The target is a cupin domain-containing protein from Bacteroidota, and the sequence used here may represent just one domain of it. The site lies across several β-strands and their adjoining loops, where a hydrophobic patch is bordered by polar and charged side chains.

Target sequence: MQEITFPAGQTAPKHLHPCPVVGYIKSGSVLFQIEGQEAVILNEGDSFYEPRNTNILHFDNASKDQPMAFIAFYLKEDKEANVQII

Starting binder, a nanobody (VHH): QVQLQESGGGLVQPGGSLRLSCAASGSISDAALAGWYRQAPGKQREPVAISLRNGDPVYAEPVKGRFTISRDNAQNKVYLQMNSLKPEDTAVYYCWLVERFDTDESWGQGTQVTVSS

Folding the sequences together gives this model.
């Protein structure tokens, strides 16, 4: 389990996870987009799933003036890496 | 903090079925995540099935198509239907829950599932 905070306006680079990830938004809001799907806004308390080896186009703090925090659970089957930048 | 109590484990033959039940001491409708983990002897605890607040459940590859997670928000219960059981499914099964405004995980005490002829 990891708790991660993005300052206001911070974005994530395009990435994938070699393992599945589940999590939820602890505070703030996130622009979330899996490649091939519509972007959605996740709000405080919403849960999310990032499938194995799937390109994540957006996981960005949706606020320009407030921080965002989320909790991630990396569902590893072995010694896989958590994230791979693409 | 929510307290969790598992039931429904036992001894079953290969190909059999069991339904695990997890009773929560408080409302599960506010849970961000609810699910089941398992731990076989000498192995690390691993995820089995996870119910999201929004979206389809997530399953570990070895159990896809055989196991089904469900919630009953009115009764504050989480279920795991386990079909086509294999000896490799032998483990202690733990109920797991994460409340949406808390970083703490809640764990049950576990229920033993043994698949053996």
């Amino acid at each position: 389990m990891q708790e991660i905070t993005f300052p206001a306006g911070q974005t994530a680079p395009k990435h994938l996870h070699p393992c599945p990830v589940v999590g939820y938004i602890k505070s703030g809001s996130v622009l979330f987009q899996i490649e091939g799907q519509e972007a959605v806004i996740l709000n405080e308390g919403d849960s999310f799933y990032e499938p194995r080896n799937t390109n994540i186009l957006h996981f960005d703090n949706a606020s320009k003036d407030q921080p965002m925090a989320f909790i991630a659970f990396y569902l590893k089957e072995d010694k896989e890496a958590n994230v791979q930048i693409i | 903090q929510v307290q969790l109590q598992e039931s429904g484990g036992g001894l079953v033959q290969p190909g059999g079925s069991l339904r695990l039940s997890c009773a929560a001491s408080g409302s599960i409708s506010d849970a961000a995540l609810a699910g089941w983990y398992r731990q076989a002897p000498g192995k690390q605890r691993e995820p089995v099935a996870i119910s999201l607040r929004n979206g389809d459940p997530v399953y570990a590859e070895p159990v896809k198509g055989r196991f089904t997670i469900s919630r009953d928000n009115a009764q504050n219960k989480v279920y795991l239907q386990m079909n086509s059981l294999k000896p490799e499914d032998t483990a202690v099964y733990y109920c797991w829950l994460v409340e949406r405004f808390d970083t703490d995980e809640s764990w049950g005490q576990g229920t033993q599932v043994t698949v053996s002829s």

Numbering is sequential along each chain and follows no antibody scheme. Every structure, and every judgment of whether a change helped, hurt or preserved binding, came from computation rather than measurement.

At the start, the binder's Ala32 and Leu33 in CDR1, with Trp96 and Val98 in CDR3, covered the target's strand residues Val22, Tyr24 and Phe73. CDR2 ran along target Gly45, Asp46, Ser47 and Tyr49, while binder Pro47 and Ile50 met the target's loop residue Leu75. Each round made substitutions in the parent, meaning the best design up to that point.

## Round 1: Arg53

R53Y in CDR2 was computed to be neutral and was not kept. Arg53 had formed a salt bridge with target Asp46 and a hydrogen bond to the backbone of target Gly45. Tyrosine lost both but retained the main-chain hydrogen bond to target Ser47. Binder Arg100 and Phe101 made new contacts with Gly45, which may have compensated.

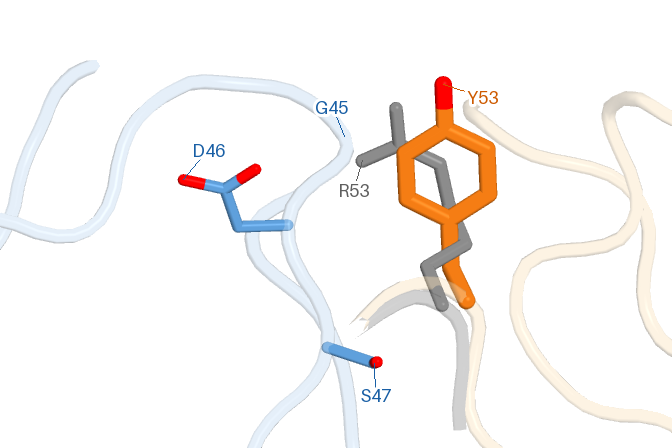
R53Y beside target Gly45, Asp46 and Ser47, with the old side chain in gray, the new one in orange and target residues in blue. Each close-up shows one of several predicted models, with close polar atoms joined by dashes; the discussion ignores those that don't recur across predictions.

## Round 2: Leu33, Glu99 and Asp102

L33G+E99G+D102T underperformed badly in silico and was discarded. In the parent, Leu33 lay against target Val22 and Phe73, while in CDR3 Glu99 grazed target Tyr24 and the Asp102 backbone hydrogen-bonded to it. The variant could not be placed reliably on the target. Removing a hydrophobic side chain and loosening two loops with glycines are both plausible causes, but their effects cannot be separated.

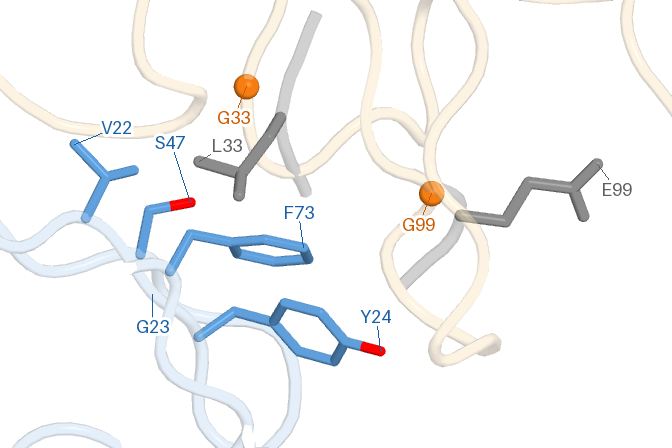
L33G and E99G, with target Val22, Gly23, Tyr24, Ser47 and Phe73.

## Round 3: Glu99

E99A came out level in the prediction, so the parent stood. Where glutamate had only brushed target Tyr24, alanine hydrogen-bonded to it through the main chain. The glutamate side chain therefore seemed dispensable, and its loss alone was unlikely to explain the previous result.

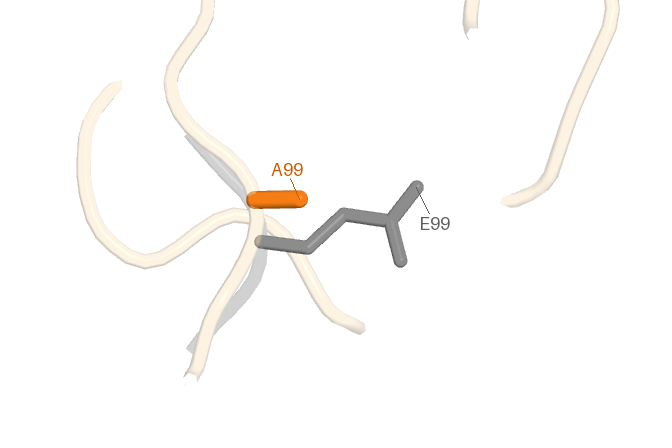
E99A in CDR3, with no target residue near enough to draw.

## Round 4: Asp104

By the score, D104E was equivalent to the parent, and it was set aside. Neither residue held a persistent contact with the target, so lengthening this CDR3 side chain while keeping its charge presumably mattered little to the interface.

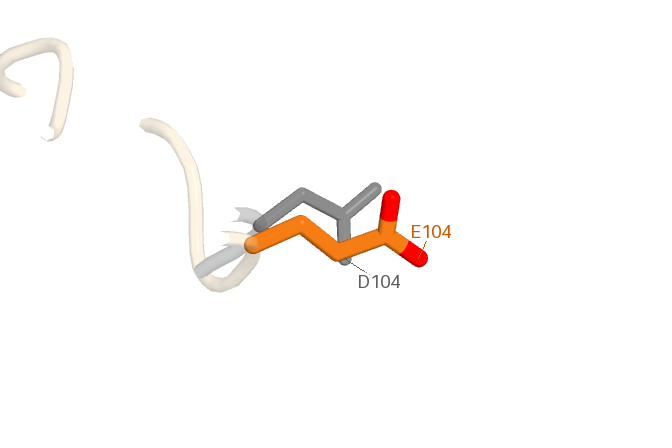
D104E, with no target residue within drawing range.

## Round 5: Val58 and Phe101

V58A+F101H matched the parent in silico and was not adopted. In CDR2, alanine still touched target Tyr49, as valine had. In CDR3, histidine kept phenylalanine's contact with target Glu44 and added a hydrogen bond to it. Elsewhere, binder Leu52 traded target Val22 for Phe48, and binder Ala32 and Thr103 picked up target Ser47 and Met1, respectively. These shifts may simply have balanced out.

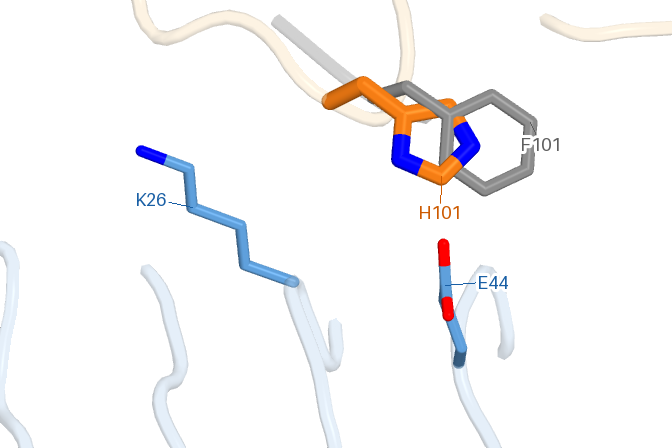
F101H next to target Lys26 and Glu44.

## Round 6: Val58 and Glu99

V58I+E99W was expected to bind about as well as the parent, which stayed in place. Isoleucine rested on target Tyr49 like valine, and tryptophan, for all its bulk, only skimmed target Tyr24 as glutamate had. Binder Leu52 lost target Val22 and binder Phe101 lost target Glu44, at no evident cost.

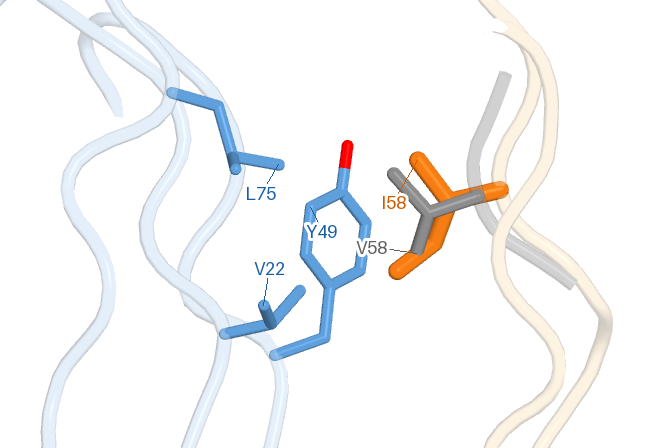
V58I among target Val22, Tyr49 and Leu75.

## Round 7: Gly55 and Val58

G55I+V58W outperformed the parent in silico and replaced it. Gly55 had made no lasting contact, whereas isoleucine lay against target Ser47 and Phe48. Val58 had reached only target Tyr49, but the indole also covered Pro20, Val22 and Leu75. Nearby, binder Asn54 exchanged a hydrogen bond to the target's Ser47 backbone for one to Asp46, and CDR1 gained contacts with target Tyr24 and Ser47.

The likely explanation is that CDR2 now buried more hydrophobic surface, including some that alanine, valine and isoleucine at position 58 had not reached. The credit belongs to the pair, since neither substitution was tried alone.

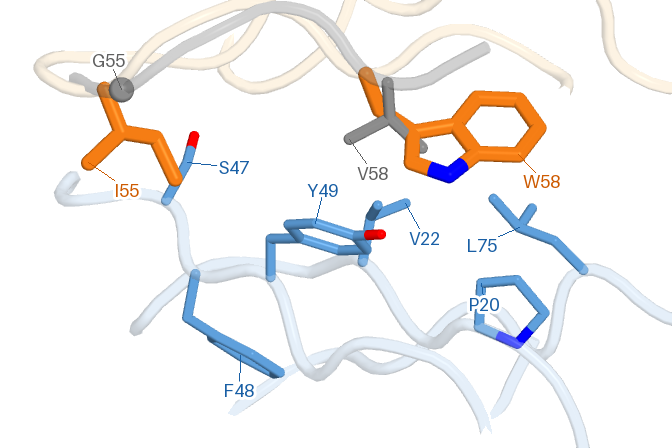
G55I+V58W with target Pro20, Val22, Ser47, Phe48, Tyr49 and Leu75.

## Round 8: Leu33 and Leu52

L33F+L52Y was computed to be strongly unfavorable and was dropped. Leu33 in CDR1 had sat on target Tyr24 and Phe73, and Leu52 in CDR2 on target Val22 and Ser47. No trustworthy binding geometry emerged for the variant. The leucines probably occupied spaces too snug to accept both aromatic rings.

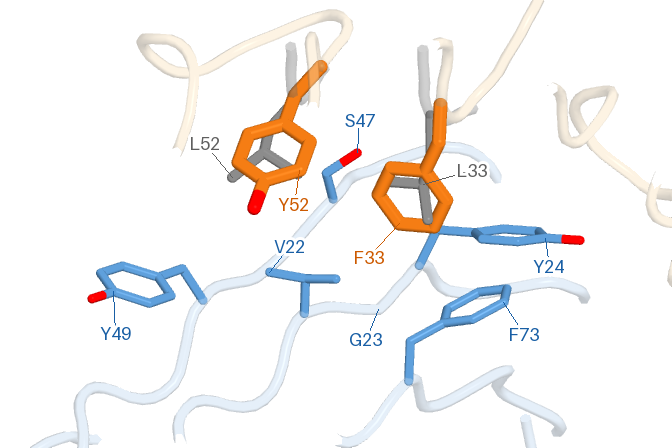
L33F+L52Y around target Val22, Tyr24, Ser47, Tyr49 and Phe73.

## Round 9: Leu52

On its own, L52F came out behind in the prediction, so leucine stayed. The ring kept the contacts with target Val22 and Ser47 and added Tyr49, but its CDR2 neighbors rearranged. Despite some gains, Arg53 lost its main-chain hydrogen bond to target Ser47, Ile55 left that same serine, and Asn54 lost its bond to target Asp46. The extra bulk may have pushed the loop out of a better fit.

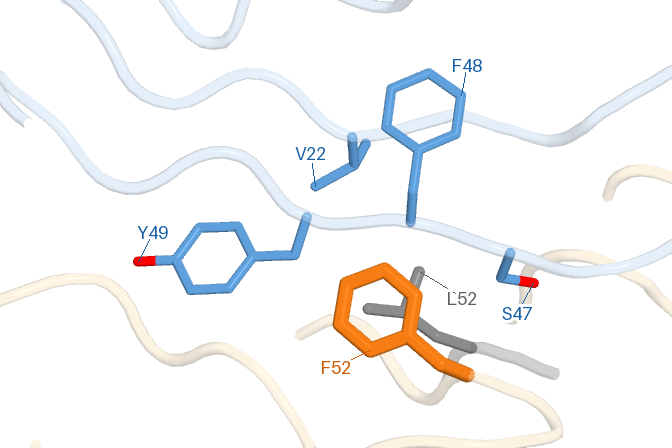
L52F against target Val22, Ser47, Phe48 and Tyr49.

## Round 10: Phe101

F101Y made no appreciable difference to the score and was not retained. Either ring made only glancing contact with target Lys26 and Glu44, so the added hydroxyl apparently found no useful partner. Binder Ala32 lost its backbone hydrogen bond to target Ser47 without an obvious penalty.

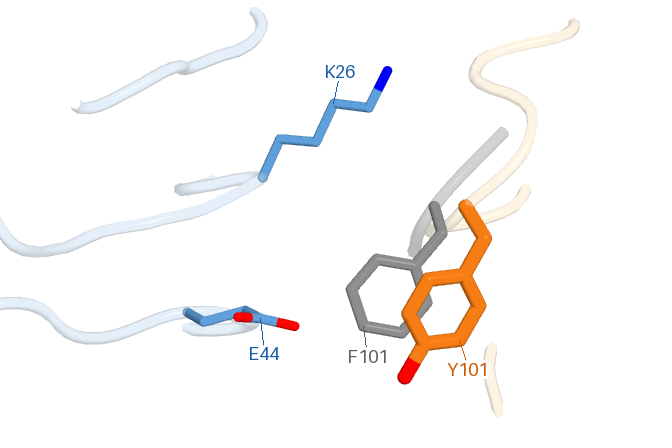
F101Y near target Lys26 and Glu44.

## Round 11: Asn54, Ile55 and Arg100

N54R+I55F+R100V was expected to be a weaker binder and was rejected. Arg54 replaced asparagine's hydrogen bond to target Asp46 with a salt bridge and also bonded to the backbone of target Ile41. Phe55 kept target Ser47 and Phe48 while extending to Phe32 and Leu42. In CDR3, Val100 still touched target Gly45 but lacked arginine's packing and main-chain hydrogen bond with target Tyr24. That loss may have outweighed the richer CDR2 contacts, although no single substitution can be blamed.

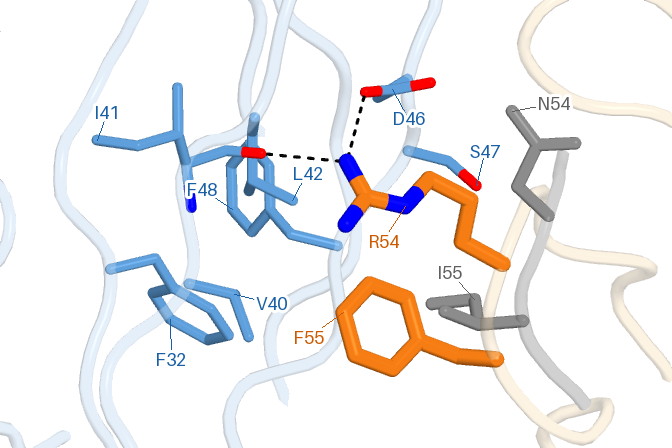
N54R and I55F with target Phe32, Ile41, Leu42, Asp46, Ser47 and Phe48.

## Round 12: Thr103

T103V in CDR3 performed on a par with the parent in silico and was left behind. Threonine had hovered at the edge of target Met1, Glu3, Lys26 and Ile71. Valine, similar in shape but nonpolar, settled against Lys26 and Ile71, yet the closer packing brought no predicted benefit.

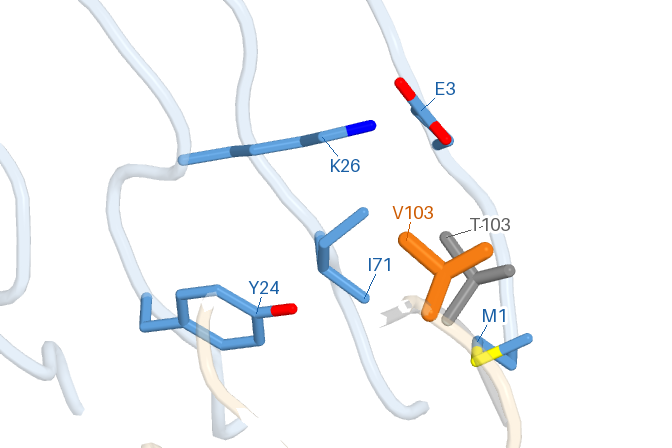
T103V with target Met1, Glu3, Tyr24, Lys26 and Ile71.

## Round 13: Ile50 and Thr103

I50T+T103V was far inferior by the score, and the parent was unchanged. Ile50 in CDR2 had leaned on target Leu75, while Thr103 was only loosely engaged, and the variant gave no dependable model of the complex. Because T103V alone had been neutral, I50T was the likely cause. A smaller, polar side chain would be a poor partner for that leucine and might also support CDR2 less well.

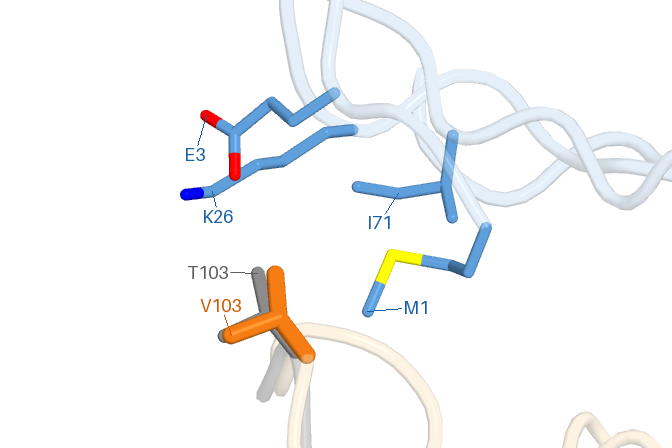
T103V beside target Met1, Glu3, Lys26 and Ile71.

## Round 14: Asn54, Thr103 and Glu105

N54K+T103S+E105Q came out ahead in the prediction and became the parent. Lys54 formed a salt bridge with target Asp46 in place of asparagine's hydrogen bond. In CDR3, Ser103 turned threonine's faint contacts into a firmer one with target Ile71, and Gln105 kept glutamate's contact with target Phe73 while adding Met1. Binder Ala32 lost its backbone bond to target Ser47.

Better charge pairing and a neutral amide beside hydrophobic residues could both have helped, but no substitution was isolated. Arg54 had made the same salt bridge in an unfavorable variant, so that bridge did not guarantee a gain.

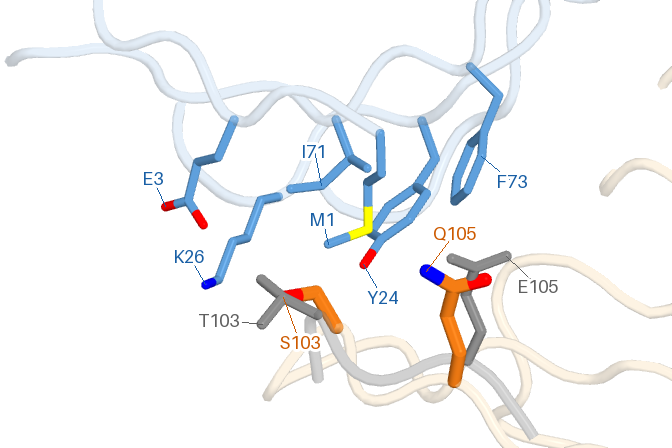
T103S and E105Q with target Met1, Glu3, Tyr24, Lys26, Ile71 and Phe73.

## Round 15: Leu52 and Ile55

With L52R+I55L, the design was expected to be a much weaker binder and was abandoned. Leu52 had covered target Val22 and Ser47, and Ile55 target Ser47 and Phe48, but the variant's position on the target was too uncertain to interpret. A long, charged side chain facing Val22 is the more plausible culprit, in keeping with the other enlargements of position 52, though I55L may have contributed.

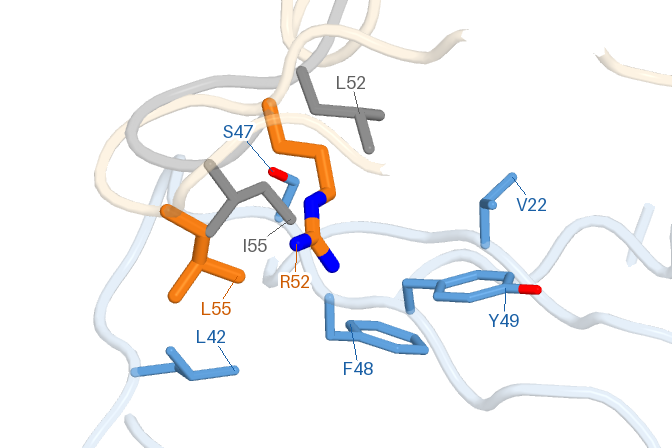
L52R+I55L among target Val22, Leu42, Ser47, Phe48 and Tyr49.

## Round 16: Asp102

D102N in CDR3 was computed to be favorable and was carried forward. Both aspartate and asparagine merely grazed target Lys26. The contacts do not explain the gain, and removing a negative charge near a lysine is not an obvious advantage.

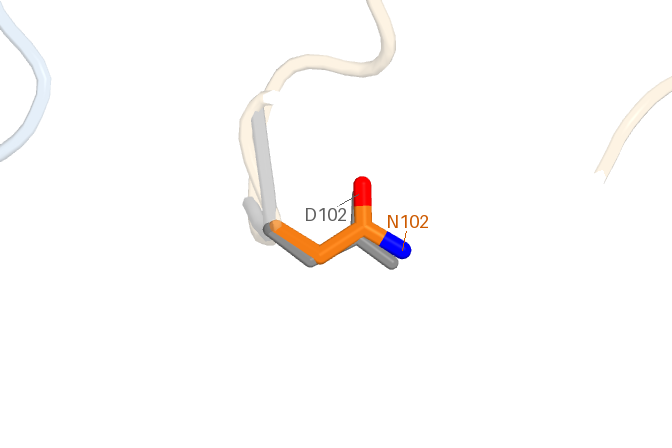
D102N, with no target residue close enough to be shown.

## The resulting design

The best design carried N54K+G55I+V58W+D102N+T103S+E105Q. It far outperformed the starting nanobody in silico, although its interface was predicted with only moderate confidence.

Final sequence: QVQLQESGGGLVQPGGSLRLSCAASGSISDAALAGWYRQAPGKQREPVAISLRKIDPWYAEPVKGRFTISRDNAQNKVYLQMNSLKPEDTAVYYCWLVERFNSDQSWGQGTQVTVSS

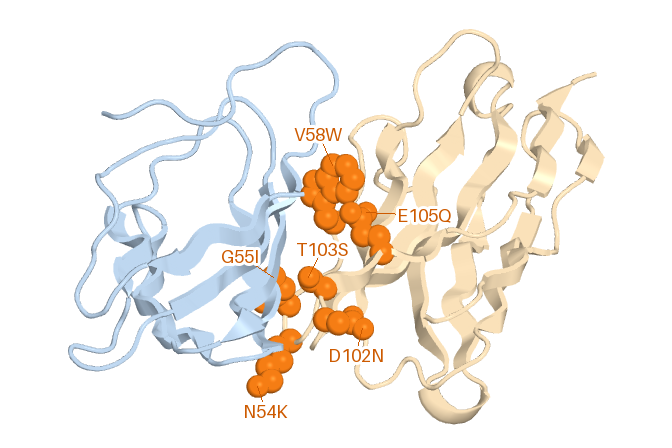
The whole final complex, with the target in pale blue, the binder in pale orange and side chains that differ from the start as orange spheres.

The predictions favor a binder that covers the target's hydrophobic surface with closely fitting nonpolar side chains. Binder Leu33, Trp96 and Val98 together covered target Tyr24 and Phe73, Ile50 met target Leu75, and Leu52 met target Val22. Added bulk was favored as the pair of Ile55 and Trp58, which extended coverage to target Phe48 and Pro20.

Around that core, the preferred design held main-chain hydrogen bonds to target Tyr24 and Ser47, placed a lysine opposite target Asp46, and carried neutral polar residues at binder positions 102, 103 and 105. Positions 53, 99, 101 and 104 each tolerated a change of side chain. The predictions argue against enlarging Leu52 and, on the less direct evidence of combined substitutions, against making Ile50 polar, resizing Leu33 or giving up Arg100's hold on target Tyr24.